# Minibinder mutations against a bacterial GTP cyclohydrolase 1 type 2 homolog

The target is a bacterial GTP cyclohydrolase 1 type 2 homolog.

Target sequence: MKPSIADLLDLIDSMAPFSLAEAWDNSGLQVGSRTWPGSKVLLALDVTPQVVAEAVSWGADLVLTHHPLVMGPISSIDFSSIQGSIIALCARHRISIVSAHTNLDKAHQGLNDYFARQIDVFPGSSVEPMIPETEDASIGTGRIYTLETRLTLNRLVEQIKSRLKISSVRYVGDRDLMVNTLALCTGSGGSLVGTFLKSGADVFITGDVKYHEARNVEQAGLGLIDVGHFASEHMVIALLAERLRAWAKTTGFEIKVKAFDGEKDPFITV

Starting binder sequence: MTKREQLEALADRLVEALRRVGNGEITEAEFKAIVAEILDEAREVLGDDAPDNSDDPDAIMLQLFEYIDDRFR

Backbone model:
């Protein structure tokens, strides 16, 4: 039995309700139709030209991403532009585009929880959101983990670099700072520095940190690790692949899941 | 080559241009130029099947895709 796009939207909604998405966000169906086939799924972080070209060549039914193709209102569609060509090709080939974005960030066992597991940070006896969304303590913006075993900031930095297989990060704080409580927000969490400072956490892990945000953490005598937006979120592909394959096994749906190969951080560090 | 085969080849060129711009092999300006060439060729190949406003590149793009889809019904 082969799923429709509607079946896939129901799966995503069950694991990360679309109602959790920020008001400014555009999670869900971007292009396509709920009635279209959804059996061949191409996973990526972003809807880029090369991802869509691969979707066409492979014969994908769905491009499922973390970041939406369309974030704000569209006043025109120019088919000679890159975005317009993407829309035209997807319509031509019956390729839907769906994004699970801030809803997936907030969800229980969503992207933040997955990131923590991937960097081998166990939640110890407790985990909570930095900003609760509902009375359910497992849902909300960001995460705060109380570690079972304390480690120094330097050891945490090296562990992150090793687990993510990246050569560098930027960090703030004393290398010998003992970390018992860790705040986390994948992607762009610089706006949560104020929340972090009030949380009682020892270190904040995030991306896209601005200078003055970093300076505020320094002045507080706490830690900050900026791993970058891409490095903190690209693992969403593995997360979504795991969930799709488990769902197909339990439902008996026949799907093929392919991760786009070749997405790279647009920043080059020298 | 048949009309359909020619139009399918033009659609394939569009997909390849999209891949090249995504990989940084060509610029957005070069991509737009390639699309303009594809649409000029599509207008000529479509001939009498071209839309009423064949000077509108968006109309040509839509007719190109409609032509090659309708043949599979």
């Amino acid at each position: 039995m082969k799923p429709s796009i509607a079946d896939l939207l129901d799966l995503i909604d069950s694991m990360a309700p679309f109602s959790l998405a920020e008001a400014w966000d555009n999670s869900g169906l971007q292009v396509g139709s709920r009635t279209w086939p959804g059996s061949k799924v191409l996973l990526a972080l972003d809807v880029t030209p090369q991802v869509v070209a691969e979707a066409v060549s492979w014969g994908a039914d769905l491009v499922l991403t973390h970041h939406p193709l369309v974030m704000g209102p569209i006043s025109s569609i120019d088919f000679s532009s890159i975005q317009g060509s993407i829309i035209a090709l997807c319509a031509r080939h019956r390729i839907s585009i769906v994004s699970a974005h801030t809803n997936l960030d907030k969800a229980h066992q969503g992207l933040n929880d997955y990131f923590a597991r991937q960097i081998d940070v166990f939640p110890g006896s407790s985990v909570e959101p930095m900003i609760p969304e509902t009375e359910d303590a497992s849902i909300g913006t960001g995460r705060i983990y109380t570690l079972e075993t304390r480690l120094t900031l330097n050891r945490l930095v090296e562990q992150i670099k090793s687990r993510l297989k990246i050569s560098s990060v930027r960090y703030v704080g004393d290398r010998d700072l003992m970390v018992n409580t860790l705040a986390l927000c994948t992607g762009s969490g610089g706006s949560l520095v104020g929340t972090f400072l009030k949380s009682g956490a020892d270190v904040f892990i995030t991306g896209d940190v601005k200078y003055h945000e970093a300076r505020n953490v320094e002045q507080a005598g706490l830690g900050l690790i900026d791993v970058g937006h891409f490095a903190s979120e690209h693992m969403v592909i593995a997360l979504l692949a795991e969930r799709l394959r488990a769902w197909a096994k339990t439902t008996g749906f026949e799907i093929k899941v392919k991760a786009f190969d070749g997405e790279k951080d647009p920043f080059i560090t020298v | 080559m048949t009309k359909r085969e020619q139009l399918e080849a033009l659609a394939d060129r569009l997909v390849e241009a999209l891949r090249r711009v995504g990989n940084g092999e060509i610029t957005e300006a070069e991509f737009k130029a390639i699309v303009a060439e594809i649409l000029d060729e599509a207008r000529e190949v479509l001939g009498d099947d071209a839309p009423d406003n064949s000077d509108d590149p968006d109309a040509i793009m839509l007719q190109l895709f409609e032509y090659i889809d309708d043949r599979f019904r």

All structures and mutation effects here are inferred by computer prediction rather than measured.

1. What happens when the binder's glycine 22 is changed to alanine, lysine 32 to glycine and aspartate 58 to glutamate? The variant is predicted to bind more weakly than the starting design, which remains the baseline. Originally, the backbone of Gly22 hydrogen-bonds to target Gln50, and Lys32 rests against target Ser81. Asp58 lies against target Phe79 and hydrogen-bonds to its backbone, close to the like charge of target Asp78. The variant has no reliable modelled position on the target, so its contacts are unknown and no one mutation can be blamed.

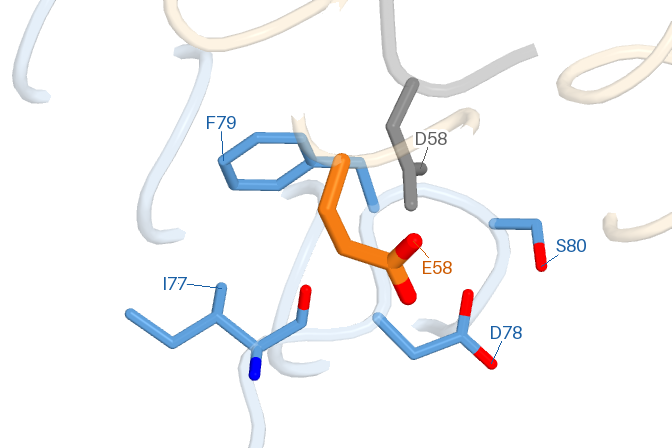
Aspartate 58 to glutamate beside target Ile77, Asp78, Phe79 and Ser80, with the old side chain in gray, the new one in orange and target residues in blue. Here and below, any dashes link polar atoms that lie close in one sampled model; the text counts only contacts that most of the models share.

2. How does the binder respond to phenylalanine 65 to methionine? Computed binding goes down, and the mutation is dropped. Phe65, in the third helix, sits against target Ala88, Leu89 and Arg92, whereas the methionine variant cannot be placed with confidence. Methionine is also hydrophobic, but a flexible chain may fill this spot less well than a flat, rigid ring.

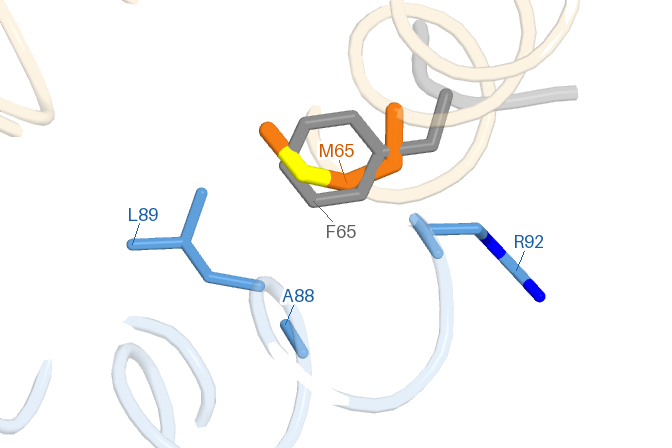
Phenylalanine 65 to methionine, with target Ala88, Leu89 and Arg92.

3. What about phenylalanine 65 to histidine? This mutation is predicted to be deleterious and is not kept. Again the binding arrangement is uncertain. Histidine offers a ring, but a smaller and more polar one, probably a poorer match for target Ala88, Leu89 and the hydrocarbon stem of Arg92.

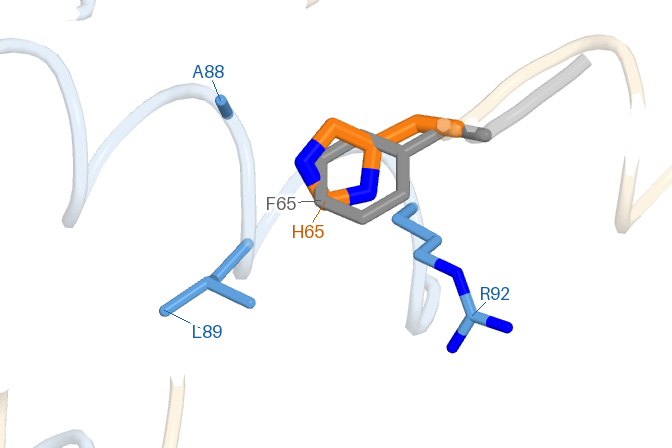
Phenylalanine 65 to histidine, with target Ala88, Leu89 and Arg92.

4. What is the joint effect of arginine 19 to glutamate, glutamate 28 to leucine and phenylalanine 31 to methionine? The modelled interaction gets weaker, so the baseline stands. Arg19, in the first helix, touches target Ala53, forms a salt bridge with Glu54 and hydrogen-bonds to Ser57. In the second helix, Glu28 and Phe31 both meet target Ile82, and Phe31 also reaches Ser85. Putting a negative charge opposite target Glu54 could be costly, but the variant yields no trustworthy structure and the mutations cannot be separated.

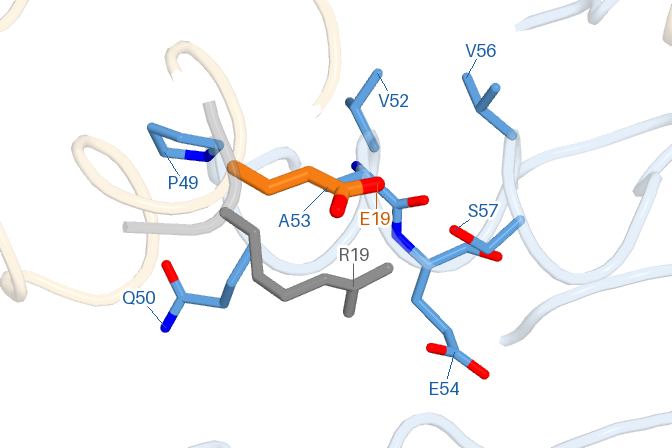
Arginine 19 to glutamate, overlaid on the earlier design's pose, near target Ala53, Glu54 and Ser57.

5. What does alanine 11 to glutamine do? Predicted affinity is much higher, and this variant becomes the baseline. Ala11, in the first helix, has no consistent contact with the target, while Gln11 hydrogen-bonds to target His93. The longer side chain seems to span a gap that a methyl group cannot, bringing an amide to the polar end of a target helix.

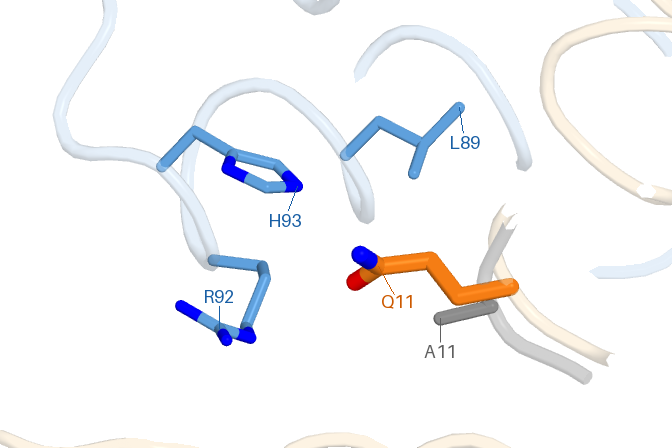
Alanine 11 to glutamine, with target Leu89, Arg92 and His93.

6. How does a variant with leucine 18 to alanine, phenylalanine 31 to tyrosine and phenylalanine 65 to glutamate fare? It is predicted to bind far more weakly and is discarded. In the baseline, Leu18 nestles among target Pro49, Val52 and Ile86, and the two phenylalanines cover target Ile82 and the area around Leu89. No dependable complex emerges for the variant. Shrinking one hydrophobic side chain and making two others more polar plausibly undermines this packing, though each mutation's share is unknown.

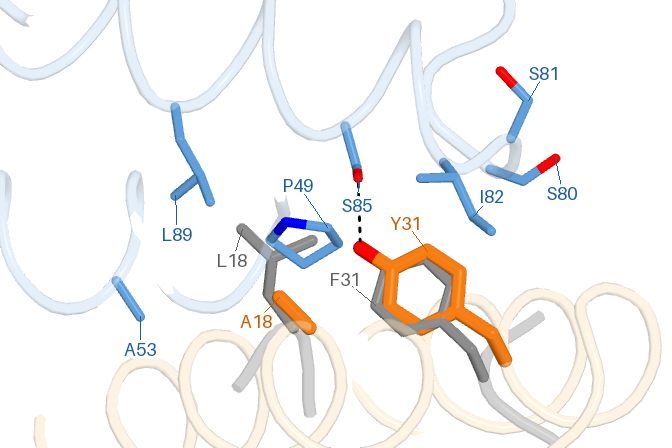
Leucine 18 to alanine and phenylalanine 31 to tyrosine, with target residues including Pro49, Ile82, Ser85 and Leu89.

7. What follows from aspartate 58 to asparagine together with leucine 62 to tryptophan? Computed binding goes up sharply, and both mutations join the baseline. Asn58 keeps the aspartate's contacts with target Phe79, adds a hydrogen bond to the backbone of target Ile77 and removes the like charge near target Asp78. Leu62 touches only target Phe79, whereas the larger Trp62 also reaches Ala91 and Arg92. Elsewhere, binder Asp69 gains a salt bridge with target Arg92, and binder Phe31 loses touch with target Ser85. Less repulsion and broader packing could both contribute, and this variant does not divide the credit.

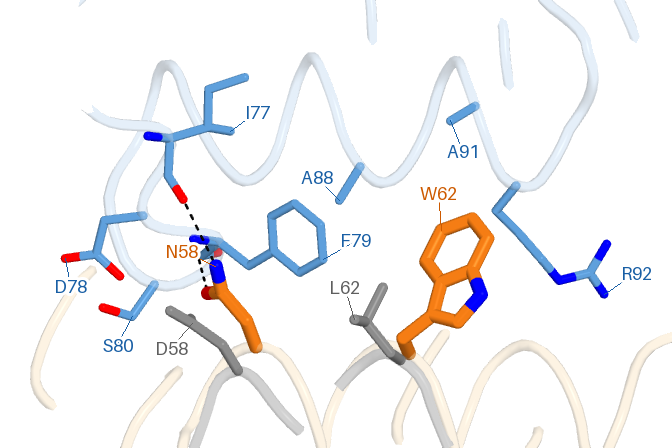
Aspartate 58 to asparagine and leucine 62 to tryptophan, with target residues including Ile77, Asp78, Phe79, Ala91 and Arg92.

8. What is the result of leucine 18 to phenylalanine plus valine 21 to lysine? The pair is predicted to be strongly deleterious and is set aside. Leu18 and Val21 both contact target Pro49, and Val21 also meets target Ile82. The variant's placement is too uncertain to read new contacts from. A bulkier ring may crowd this nonpolar patch, or the lysine's charge may be unwelcome there.

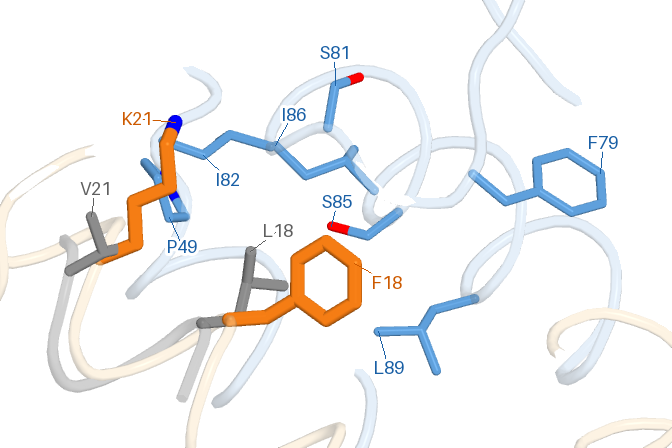
Leucine 18 to phenylalanine and valine 21 to lysine, overlaid on the earlier design's pose, near target Pro49, Ile82 and Ile86.

9. What comes of leucine 64 to methionine, glutamate 66 to alanine and arginine 71 to asparagine? This variant is predicted to bind more tightly and becomes the baseline. Positions 64 and 66 make no lasting target contact before or after. Arg71, in the binder's tail, hydrogen-bonds to the backbone of target Arg92 and leans on Arg94, but its positive charge lies near both. Asn71 instead makes a backbone hydrogen bond to target Arg94, which also gains a salt bridge with binder Asp69.

Contacts shift nearby: binder Gln11 trades its bond to target His93 for packing against Arg92, while binder Trp62 loses its packing on that arginine and Phe65 loses a backbone hydrogen bond to it. Binder Phe31 regains target Ser85. Relief of charge repulsion is a reasonable explanation, although the mutation at 71 is not tested alone.

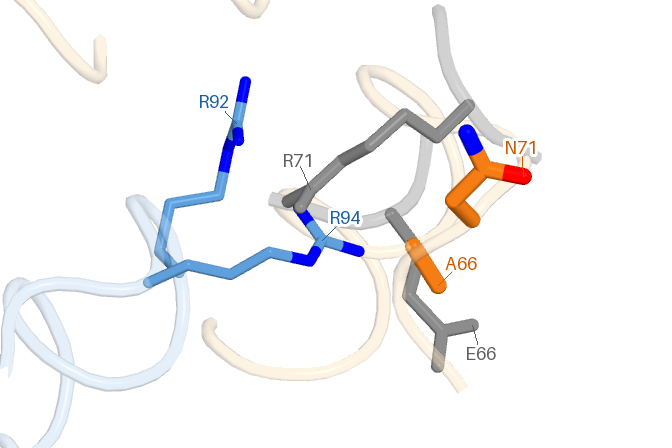
Arginine 71 to asparagine and glutamate 66 to alanine, with target Arg92 and Arg94.

10. How does phenylalanine 31 to isoleucine affect the interface? Predicted affinity is much lower, so Phe31 stays. The ring spans target Ile82 and Ser85, but isoleucine reaches only Ile82. Binder Lys32 also loses target Ser81, and binder Leu18 shifts from target Val52 to Leu89. The smaller, branched side chain apparently covers too little surface and lets its neighbours slip.

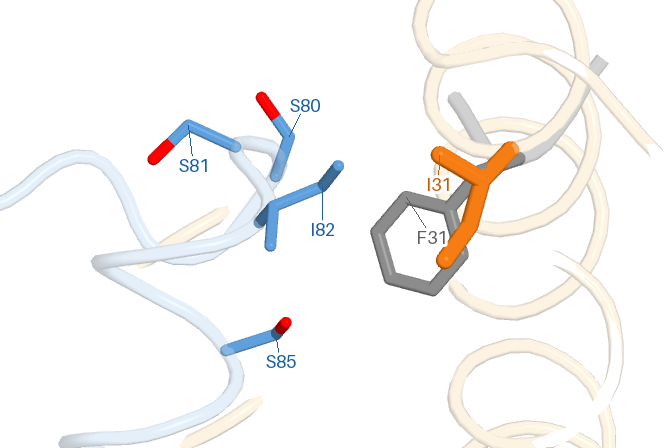
Phenylalanine 31 to isoleucine, with target Ser80, Ser81, Ile82 and Ser85.

11. What does valine 35 to methionine change? It is predicted to be neutral, and the baseline keeps valine. Either side chain, projecting from the second helix, touches target Ser80. Binder Pro57 gains a contact with that serine, while binder Phe31 and Lys32 lose theirs with target Ser85 and Ser81. The site seems to have room for a longer side chain without rewarding it.

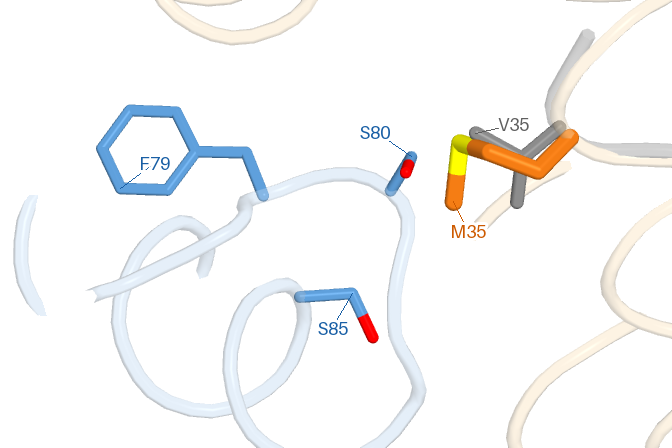
Valine 35 to methionine, with target Phe79, Ser80 and Ser85.

12. What if alanine 29 to glutamate, asparagine 58 to valine and phenylalanine 65 to isoleucine are combined? The modelled interaction gets much weaker, and none is retained. Ala29 has no regular target contact, but Asn58 bonds to the target's backbone at Ile77 and Phe79, and Phe65 lies against target Ala88 and Arg92. The variant settles into no convincing position. Losing the amide or the ring is the likelier cause, though neither is isolated here.

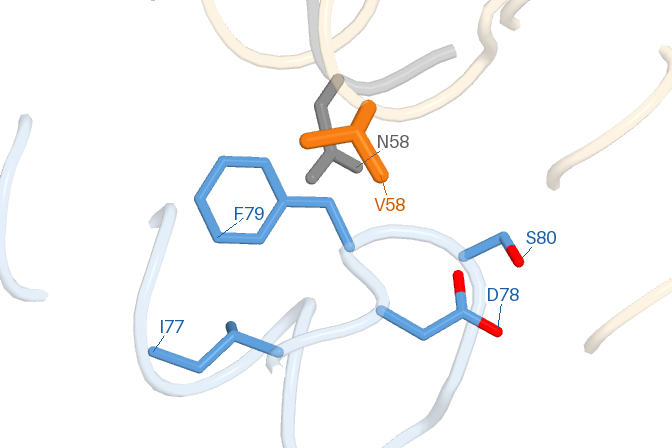
Asparagine 58 to valine, with target Ile77, Asp78, Phe79 and Ser80.

13. What is the effect of phenylalanine 65 to tryptophan? Computed binding goes down steeply, leaving the baseline unchanged. Trp65 still contacts target Ala88 and Arg92. However, binder Gln11 swings from target Arg92 back to His93, and binder Asp69 loses its salt bridge with target Arg94. The larger ring may disturb its neighbours. Together with methionine and histidine, this suggests a site sensitive to exact size and shape.

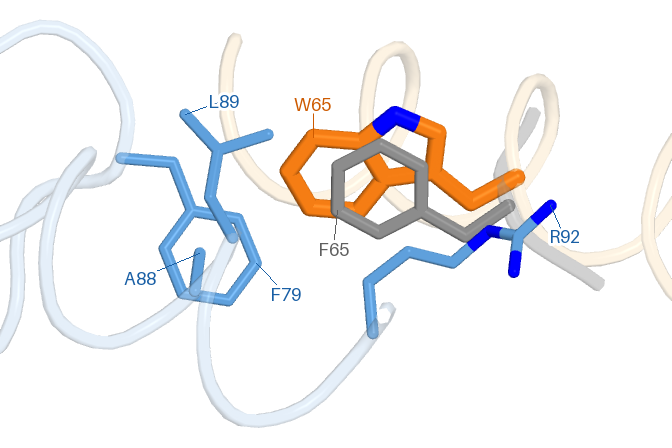
Phenylalanine 65 to tryptophan, with target Phe79, Ala88, Leu89 and Arg92.

14. How does asparagine 58 to valine behave on its own? The variant is predicted to bind much more weakly and is not adopted. Valine still touches target Phe79, but both hydrogen bonds to the target's backbone disappear, and a new contact between binder Lys32 and target Ser80 does not compensate. Valine is as uncharged as asparagine, so avoiding repulsion from target Asp78 appears insufficient: the amide's hydrogen bonds probably matter too.

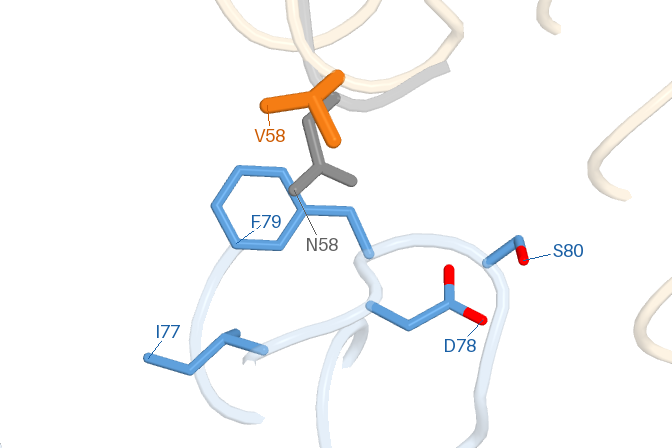
Asparagine 58 to valine, with target Ile77, Asp78, Phe79 and Ser80.

15. Where do glycine 22 to alanine and phenylalanine 65 to leucine lead? Predicted affinity is far lower, and neither is carried forward. Ala22 presses against target Pro49 and Gln50 in place of glycine's backbone hydrogen bond to Gln50. Leu65 keeps target Ala88 and Arg92 and adds a backbone hydrogen bond to the latter. Binder Gln11 moves from target Arg92 to Leu89 and His93, and binder Lys32 gains a salt bridge with target Asp78, but binder Leu18 loses target Val52 and Ile86. The added methyl may lift the first helix out of its hydrophobic seat, though the missing ring could equally be responsible.

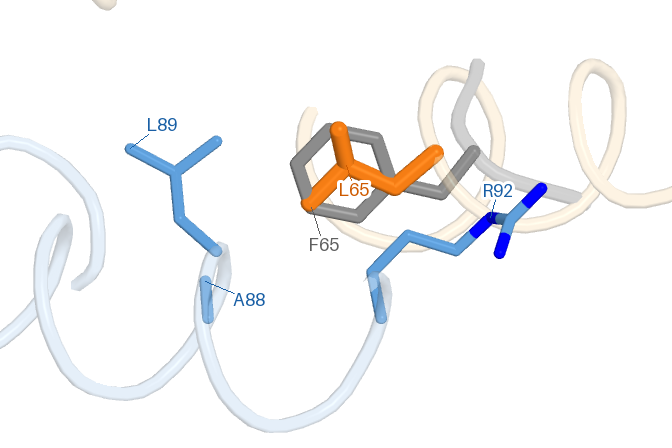
Phenylalanine 65 to leucine, with target Ala88, Leu89 and Arg92.

16. What happens with leucine 18 to tyrosine, methionine 61 to leucine and tryptophan 62 to tyrosine? The combination is predicted to be highly deleterious, so the baseline holds. Leu18 ordinarily fits among target Pro49, Val52 and Ile86, while Met61 and Trp62 both lie against target Phe79. The variant gives no credible bound structure. Two hydrophobic patches are altered at once, and either could account for the result.

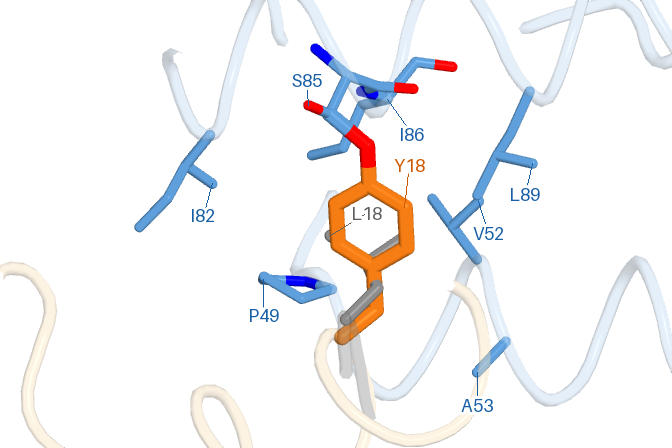
Leucine 18 to tyrosine, with target residues including Pro49, Val52, Ile86 and Leu89.

17. What do arginine 4 to alanine, lysine 32 to glutamate and asparagine 58 to isoleucine do together? The modelled interaction gets far weaker, and the variant is dropped. Position 4 has no persistent target contact in either form. Where Lys32 rests on target Ser81, Glu32 only grazes Ser80 and Ser81. Ile58 keeps target Phe79 but loses both hydrogen bonds to the target's backbone. Binder Gln11 and Asp69 also lose packing on target Arg92, and Asp69 loses its salt bridge with Arg94. The valine result makes position 58 a likely contributor, without clearing the other mutations.

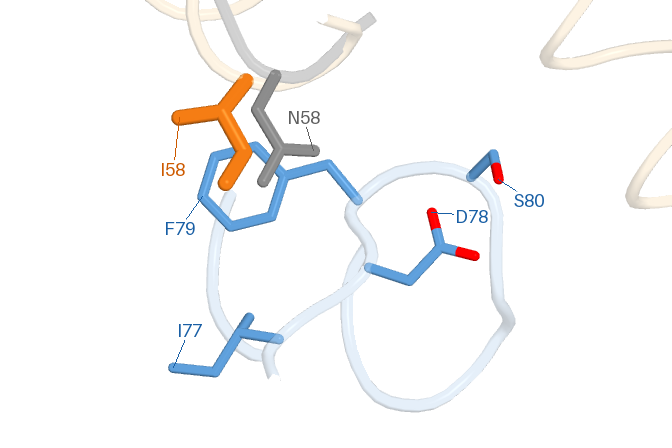
Asparagine 58 to isoleucine, with target Ile77, Asp78, Phe79 and Ser80.

The best design overall is variant 9, which carries Gln11, Asn58, Trp62, Met64, Ala66 and Asn71. Its interface is modelled with confidence, and it is predicted to bind far more tightly than the starting design.

Final binder sequence: MTKREQLEALQDRLVEALRRVGNGEITEAEFKAIVAEILDEAREVLGDDAPDNSDDPNAIMWQMFAYIDDNFR

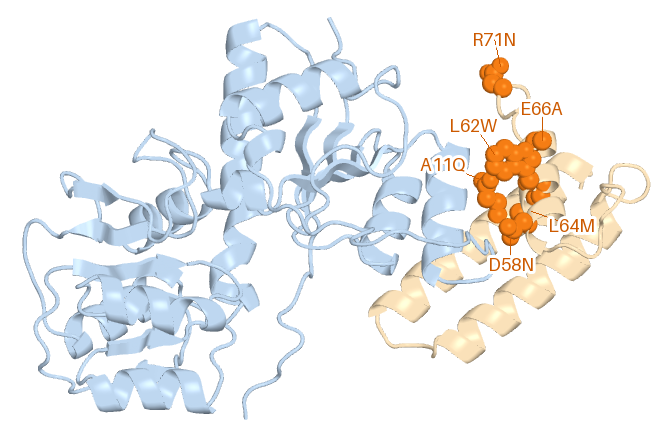
The whole final complex, with the target in pale blue, the binder in pale orange and the side chains that differ from the start as orange spheres.

Against this target, the predictions favor a closely fitted hydrophobic centre. Binder Leu14, Val15, Leu18 and Val21 cover target Pro49, Val52, Ala53, Val56, Ile82, Ile86 and Leu89, and binder Met61 and Trp62 meet target Phe79. Phenylalanine is preferred at binder position 31, against target Ile82 and Ser85, and at 65, against target Ala88 and Arg92. Position 35 accepts valine or methionine.

Around that centre, they favor polar groups matched to the target. Binder Asn58 bonds to the loop backbone at target Ile77 and Phe79, and binder Gln11 reaches target Arg92 or His93. Binder Asp69 pairs with target Arg92 and Arg94, alongside a neutral residue at 71, and binder Arg19 pairs with target Glu54.

The clearest things to avoid, by these predictions, are isoleucine at 31, methionine, histidine or tryptophan at 65, and a purely hydrophobic side chain at 58. Evidence from combined mutations also argues, less firmly, against replacing Leu18 or Gly22 and against placing like charges beside target Glu54, Asp78, Arg92 or Arg94.